The target is a DUF2249 domain-containing protein from Halorubrum.

Target sequence: MELETTALERTDAPADRPVETLDVRELGPPEPLRQTLELLADLPDETVLVQRNDRAPQFLYPKLDDRGYAHETVETDDAVVTAIWDEEDDAGGADGTAEVGDR

Starting nanobody, numbered sequentially along the chain: EVQLVESGGGLVQPGGSLTLSCAASGFISSIDLIAWYRQAPGKKRELVAGIYSNGATEYMDSVKGRFTISRDNAKNSVYLQMNSLRAEDTAVYYCAALRRGRVEFDYWGQGTLVTVSS

A model of the two together, with the target as the first chain:
């Protein structure tokens, strides 16, 4: 509950969707990366995944980008929390792809 | 505060090898990850490889099998062994340090240029 609340309040993650959580703080590489990607592949497109880690998952971000997931990470006093959600589920348009490399 | 100094860049032919070094000093006990980034002309800076405080390593797919990251704790140094170099590896390489619990890298070196050219 607190993990989900932090992700919903402090990120741009959609607030009205089902939320799944994954705690990888006790796992060593490559397991946090592998389990996160495997779970995302199994979840329904509308589900937001919230990962709790002991560090920012730096090597995950490029792989999420490649797979069309939006993501945002926030630090808290005792964890690093990353919200992950499907960008294409937010956008129904087919007219163009917005390339967000910059604001 | 932490200081990072890179060295080892230079000009090399395709297929060649180079070793980059990153010497860390200052308050390094809080560092959880030391990583190499690179920035090619006209491109965004990209992650290459990293080594965690516990010795675990990770690599981006573009360098897996060709690059090896390692650490010498006695010298507070991290090394990037680059083998089978290609033209697309040409970039300024940066060493960066991430403190435990932080999202963004707080400490960056000034960079060392690697040029892969015939």
């Amino acid at each position: 509950m607190e993990l989900e609340t932090t992700a919903l309040e402090r990120t741009d993650a959609p607030a009205d969707r089902p939320v799944e959580t994954l705690d990888v703080r006790e796992l060593g590489p490559p397991e946090p990366l592998r389990q996160t990607l495997e779970l995302l592949a199994d979840l329904p497109d509308e589900t937001v995944l919230v990962q709790r880690n002991d560090r920012a998952p730096q090597f995950l971000y490029p792989k999420l980008d490649d797979r069309g997931y939006a993501h945002e990470t926030v630090e808290t006093d005792d964890a690093v929390v990353t919200a992950i959600w499907d960008e294409e589920d937010d956008a129904g348009g087919a007219d163009g792809t917005a390339e967000v490399g910059d604001r | 505060e932490v200081q990072l100094v890179e060295s080892g860049g230079g000009l090399v032919q395709p297929g060649g090898s180079l070793t980059l070094s990153c010497a860390a000093s200052g308050f390094i006990s809080s560092i959880d990850l030391i990583a190499w980034y690179r920035q090619a002309p006209g491109k965004k800076r990209e992650l290459v490889a990293g080594i965690y405080s516990n010795g675990a390593t990770e690599y981006m797919d573009s360098v897996k099998g060709r690059f090896t990251i390692s650490r010498d704790n006695a010298k507070n140094s991290v090394y990037l062994q680059m083998n089978s170099l290609r033209a697309e590896d040409t970039a300024v390489y940066y060493c960066a340090a991430l403190r435990r619990g932080r999202v963004e890298f707080d400490y960056w070196g000034q960079g060392t240029l690697v040029t892969v050219s015939s």

All structures and outcomes here are a model's predictions, and none has been checked by experiment.

The first step, I28→T + I34→M + L98→K, is predicted to be neutral, and the starting design is kept. Binder positions 28 and 34 make no steady contact before or after. In CDR3, lysine rests against target Q58 as leucine does, perhaps through its hydrocarbon stem.

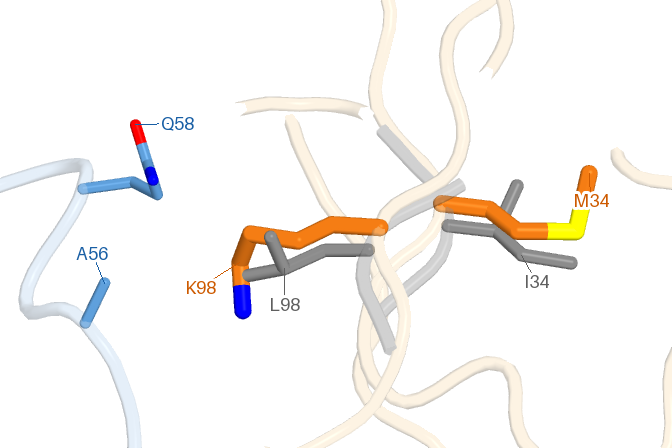
L98→K and I34→M with target A56 and Q58, old side chains in gray, new ones in orange and target residues in blue. In every panel, a dashed line is a polar contact in that particular model; the text goes by what most predictions agree on, which may be fewer bonds.

With L33→H + E58→L + G101→D, the nanobody is less likely to bind, by the model. Beforehand, L33 in CDR1 lies against target Q58, E58 in CDR2 against target P29 and F59, and G101 in CDR3 only grazes the target. The variant cannot be placed reliably, and no single change can be blamed.

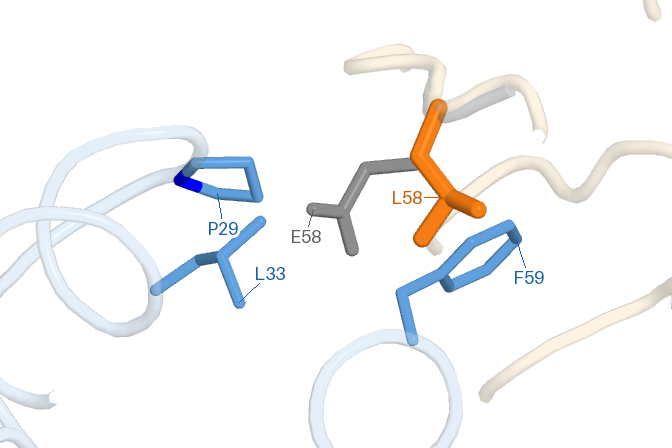
E58→L, laid onto the earlier pose, with target P29, L33 and F59.

The predicted effect of G50→T is strongly negative. This CDR2 glycine just brushes target F59, and with threonine no dependable pose emerges. There is probably little room for a branched side chain beside the target's ring.

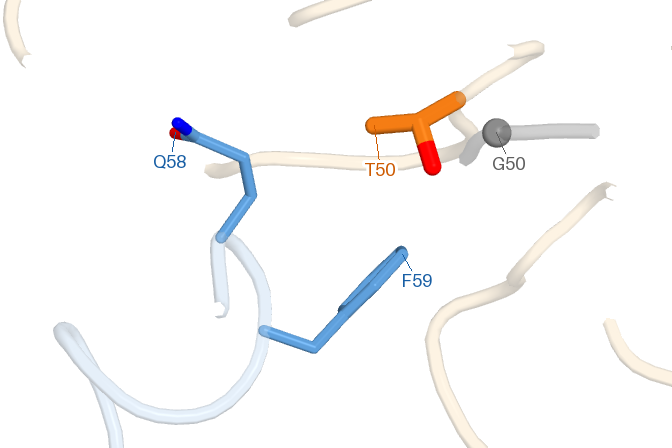
G50→T with target Q58 and F59.

Y52→E, also in CDR2, is predicted to be highly deleterious. Tyrosine lies against target P29 and R55, whereas the variant has no clear placement. Although glutamate could in principle pair with arginine, the site seems to prefer a broad ring, a good partner for proline.

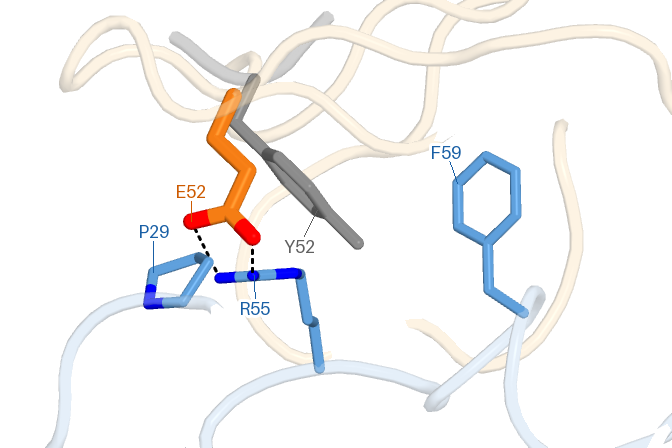
Y52→E with target P29, R55 and F59.

For E104→Y the predicted effect is positive, and this becomes the best design so far. Neither residue at this CDR3 position touches the target steadily, so the contacts do not explain the gain.

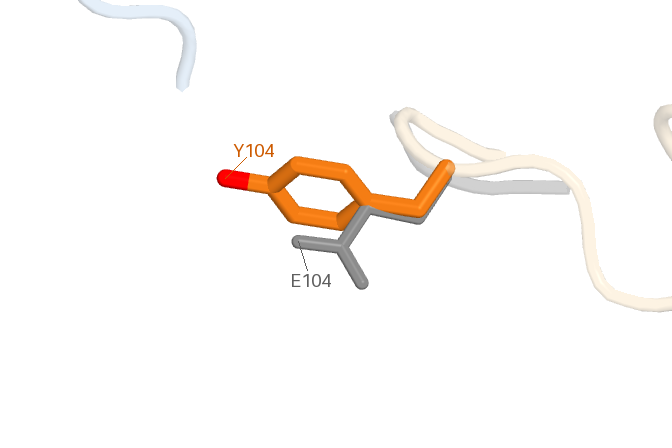
E104→Y, with no target residue near enough to draw.

L98→Q, made on this new background, is predicted to be deleterious. Leucine's packing against target Q58 gives way to glancing contact with target A56 and Q58, and binder E58 loses target P29. In this pose a polar amide appears to be a poor substitute for leucine's nonpolar surface.

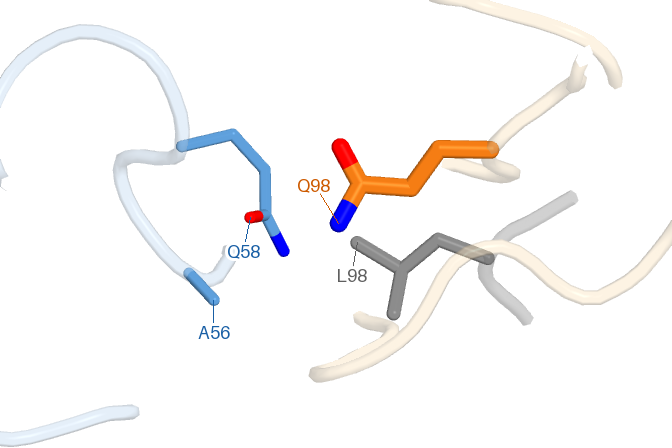
L98→Q with target A56 and Q58.

By the model, G50→M makes binding much less likely. Glycine's light touch on target F59 is replaced by an uncertain pose. Since flexible methionine and branched threonine both fare badly, lack of space is the simplest inference.

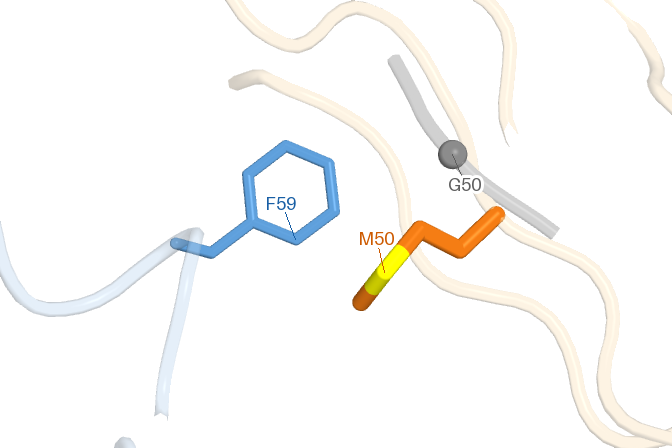
G50→M with target F59.

E58→L on its own has a negative predicted effect. The binder's glutamate sits against target P29 and F59, yet leucine, seemingly suited to such nonpolar neighbours, yields no reliable complex. The carboxylate may matter, and its loss may have contributed to the second step's result.

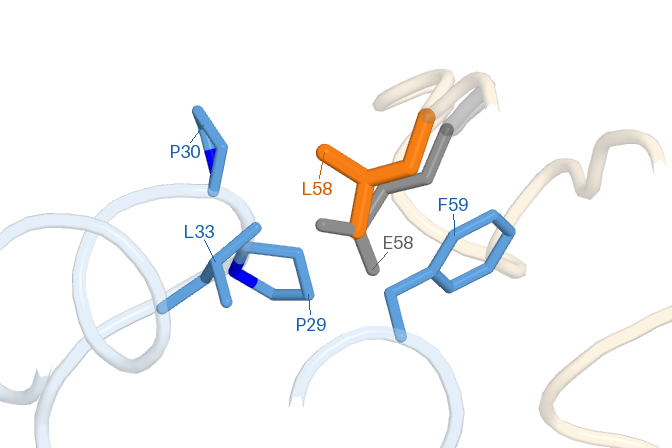
E58→L with target P29, P30, L33 and F59.

L98→R leaves the design less likely to bind, by the model. Leucine rests on target Q58, while the arginine variant finds no settled position. Lysine is tolerated here in the first step, albeit with other changes, so arginine's bulky tip is a more plausible cause than charge alone.

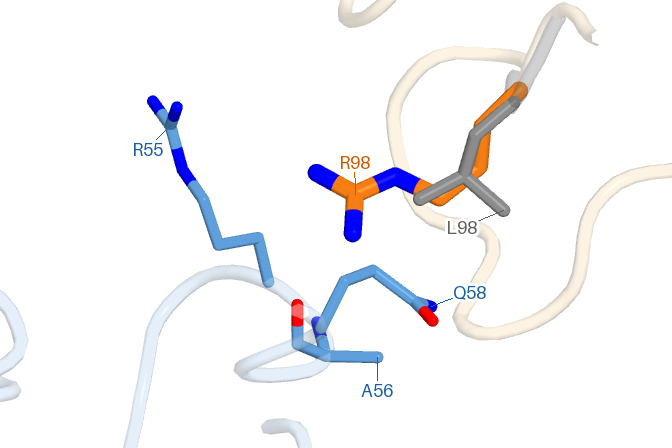
L98→R, superimposed on the earlier pose, with target R55, A56 and Q58.

The change D32→S is predicted to be deleterious. This CDR1 aspartate forms a salt bridge with target R55, and uncharged serine makes no lasting contact. Loss of the ion pair probably accounts for the cost.

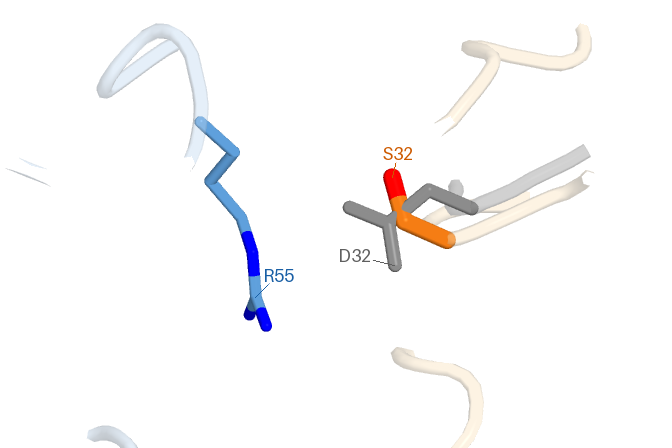
D32→S with target R55.

Together, L33→E + L98→Q + R102→E are predicted to be beneficial, and all three are carried forward. Binder position 33 trades packing on target Q58 for a salt bridge with target R55. Binder Q98 only skims target R55 and Q58. Binder R102, paired with target E75 in the starting design, by now merely grazes it, and E102 lies loosely near target D54 and R55.

The pose also shifts. Binder A35 and Y52 gain packing on target F59, and binder L47 on target P62, while Y52 leaves target R55 and binder A56 and E58 leave target P29. The new salt bridge is an attractive explanation, but it is not isolated here. L98→Q, unfavorable alone, is either outweighed by its partners or better suited to the new pose.

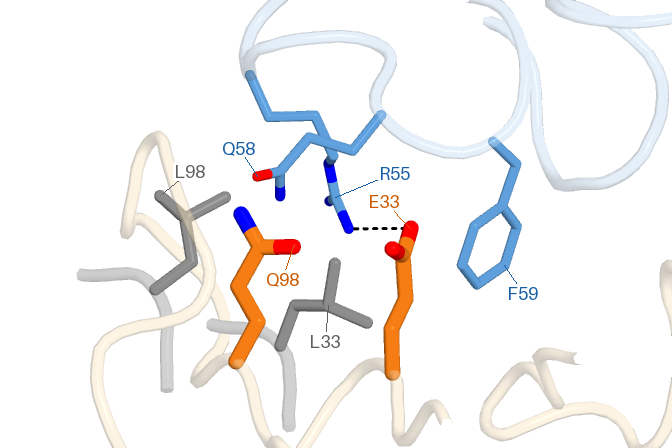
L33→E and L98→Q with target R55, Q58 and F59.

Against this best design so far, Q98→G has a strongly negative predicted effect. Glutamine's faint contacts with target R55 and Q58 vanish, and binder Y104, which now lies against target Q58, loses that packing. The side chain at 98 may support CDR3, a role that flexible glycine would fill poorly.

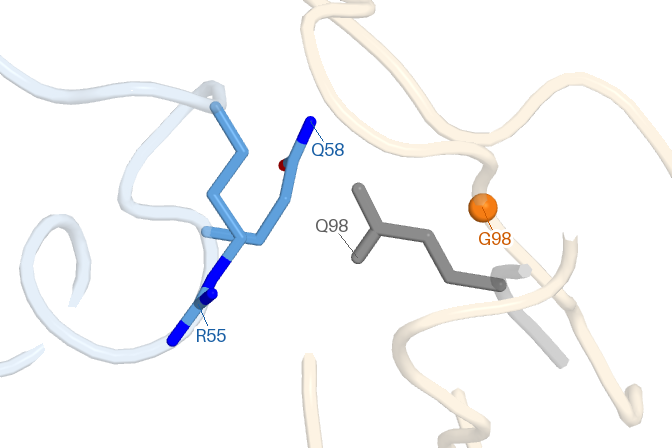
Q98→G with target R55 and Q58.

The variant Y52→V + N54→I + Y59→E is far less likely to bind, by the model. In CDR2, valine keeps tyrosine's contact with target P29 but not with target F59. Position 54 loses its hydrogen bond to the backbone of target P29, and position 59 its backbone hydrogen bond to target K63. Binder A35 and L47 also come away from target F59 and P62, respectively. The cost cannot be divided among the three changes.

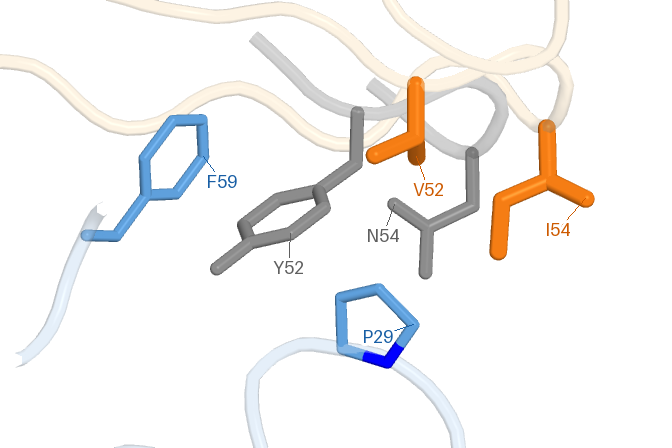
Y52→V and N54→I with target P29 and F59.

Y104→Q is predicted to be severely deleterious. In the current pose the tyrosine lies across target A56 and Q58, and with glutamine the complex becomes uncertain. Hydrogen-bonding ability apparently cannot replace the flat surface of the ring.

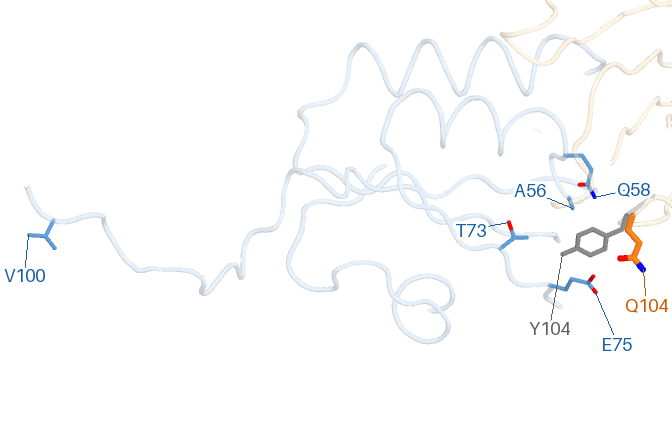
Y104→Q with target residues including A56, Q58 and E75.

The predicted effect of E33→L + E102→D + Y104→G is negative. Binder position 33 gives up its salt bridge with target R55 to pack against target Q58 and F59, and G104 retains only a trace of tyrosine's contact with Q58. As the pose shifts, binder D102 takes over from V103 a backbone hydrogen bond with target A56, V103 bonds to target Q58 instead, and binder A35 and Y52 lose target F59. The rearrangement may partly offset the missing ring, though the individual effects cannot be separated.

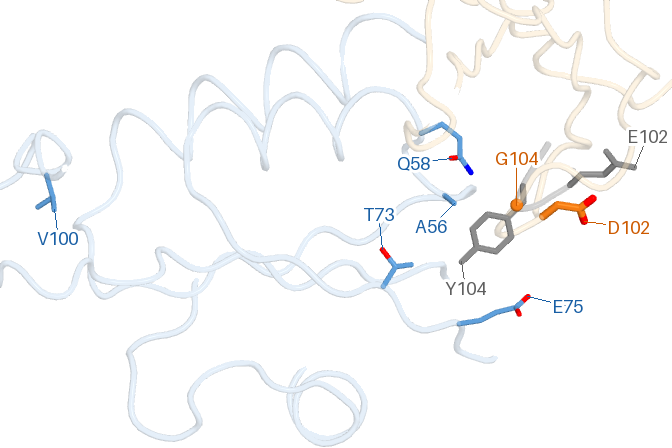
Y104→G and E102→D with target residues including A56, Q58 and E75.

With N54→M, binding is much less likely, by the model. The CDR2 asparagine hydrogen-bonds to the backbone of target P29, while methionine, lacking a side-chain donor, makes no steady contact. Binder A35 and Y52 lose target F59 and binder L47 loses target P62, and new contacts elsewhere with target Q58 and P29 do not compensate. That hydrogen bond probably helps hold CDR2 in register.

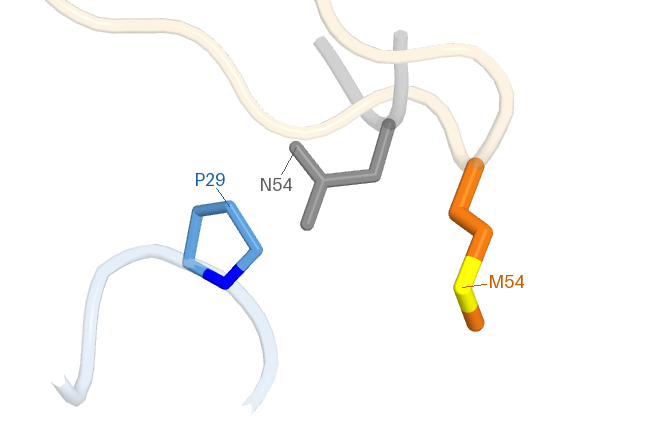
N54→M with target P29.

Y104→V has a large negative predicted effect. Without tyrosine against target A56 and Q58, the nanobody again lacks a trustworthy pose. Neither polar glutamine nor nonpolar valine substitutes, which points to the ring's size and shape.

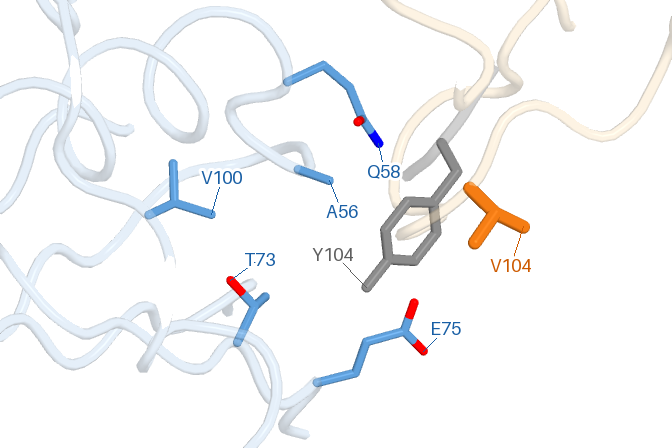
Y104→V with target residues including A56, Q58 and E75.

I34→M alone is predicted to be beneficial and is kept. Both side chains at this CDR1 position scarcely reach target F59, but binder Q98 gains a hydrogen bond to target Q58 while binder A35 loses its packing on F59. The effect is likely indirect, through the nanobody's internal packing. The same change belongs to the neutral first step, so its value may depend on context.

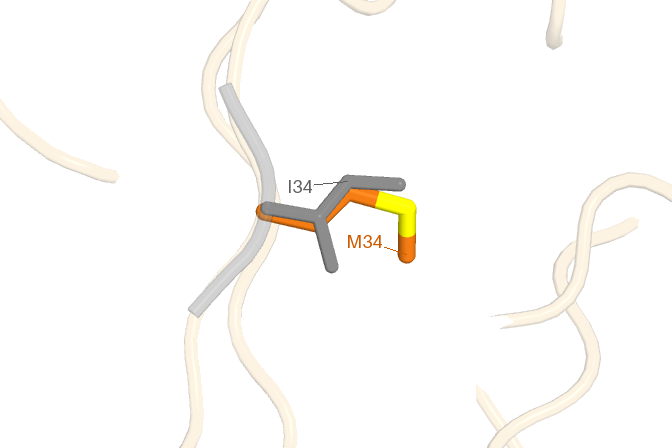
I34→M, with no target residue close enough to show.

D32→M + Y52→I + F105→Q is predicted to be strongly deleterious. It removes the aspartate paired with target R55, the tyrosine against target P29 and F59, and the CDR3 phenylalanine against target Q58 and F59. No credible pose remains. Earlier single changes show that binder positions 32 and 52 are sensitive, but the share due to F105 is unknown.

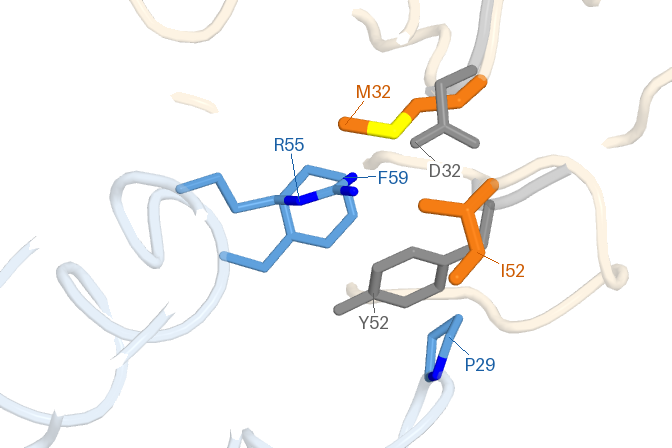
Y52→I and D32→M, laid onto the earlier pose, with target P29, R55 and F59.

The best design overall carries L33→E + I34→M + L98→Q + R102→E + E104→Y. By the model it is far more likely to bind than the starting nanobody, although confidence in its interface is moderate.

Final sequence: EVQLVESGGGLVQPGGSLTLSCAASGFISSIDEMAWYRQAPGKKRELVAGIYSNGATEYMDSVKGRFTISRDNAKNSVYLQMNSLRAEDTAVYYCAAQRRGEVYFDYWGQGTLVTVSS

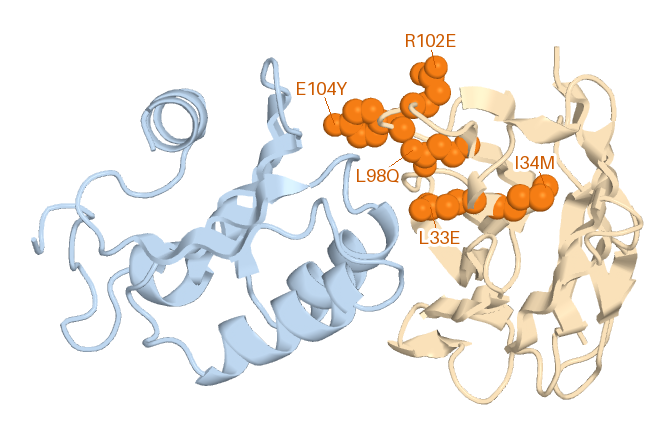
The whole final complex, with the target in pale blue, the binder in pale orange and side chains that differ from the start as orange spheres.

Against this target, the predictions favor acidic side chains facing its R55 and aromatic rings over its P29, A56, Q58 and F59. Binder D32 and E33 supply the salt bridges, and Y52, Y104 and F105 the rings, with direct support from single changes for D32, Y52 and Y104. They also favor a hydrogen-bonding asparagine at binder position 54 for the backbone of target P29, and glutamate at binder position 58, which in the final complex lies against target L33 and F59 and pairs with target K63. With methionine at binder position 34, glutamine at 98 hydrogen-bonds to target Q58.

Other modelled contacts are not probed individually. Binder L47 covers target F59 and P62, and binder V103 pairs its backbone with target A56 while resting against target E75 and V80. Binder Y59 and D61 engage target K63, although D61 also sits near the like charge of target D66.

The predictions argue against adding bulk at binder G50, removing the rings at 52 or 104, neutralizing D32, putting hydrophobic residues in place of N54 or E58, and using glycine or arginine at 98. These preferences are best judged within a given pose, since a residue that makes no contact in one arrangement can become central in another.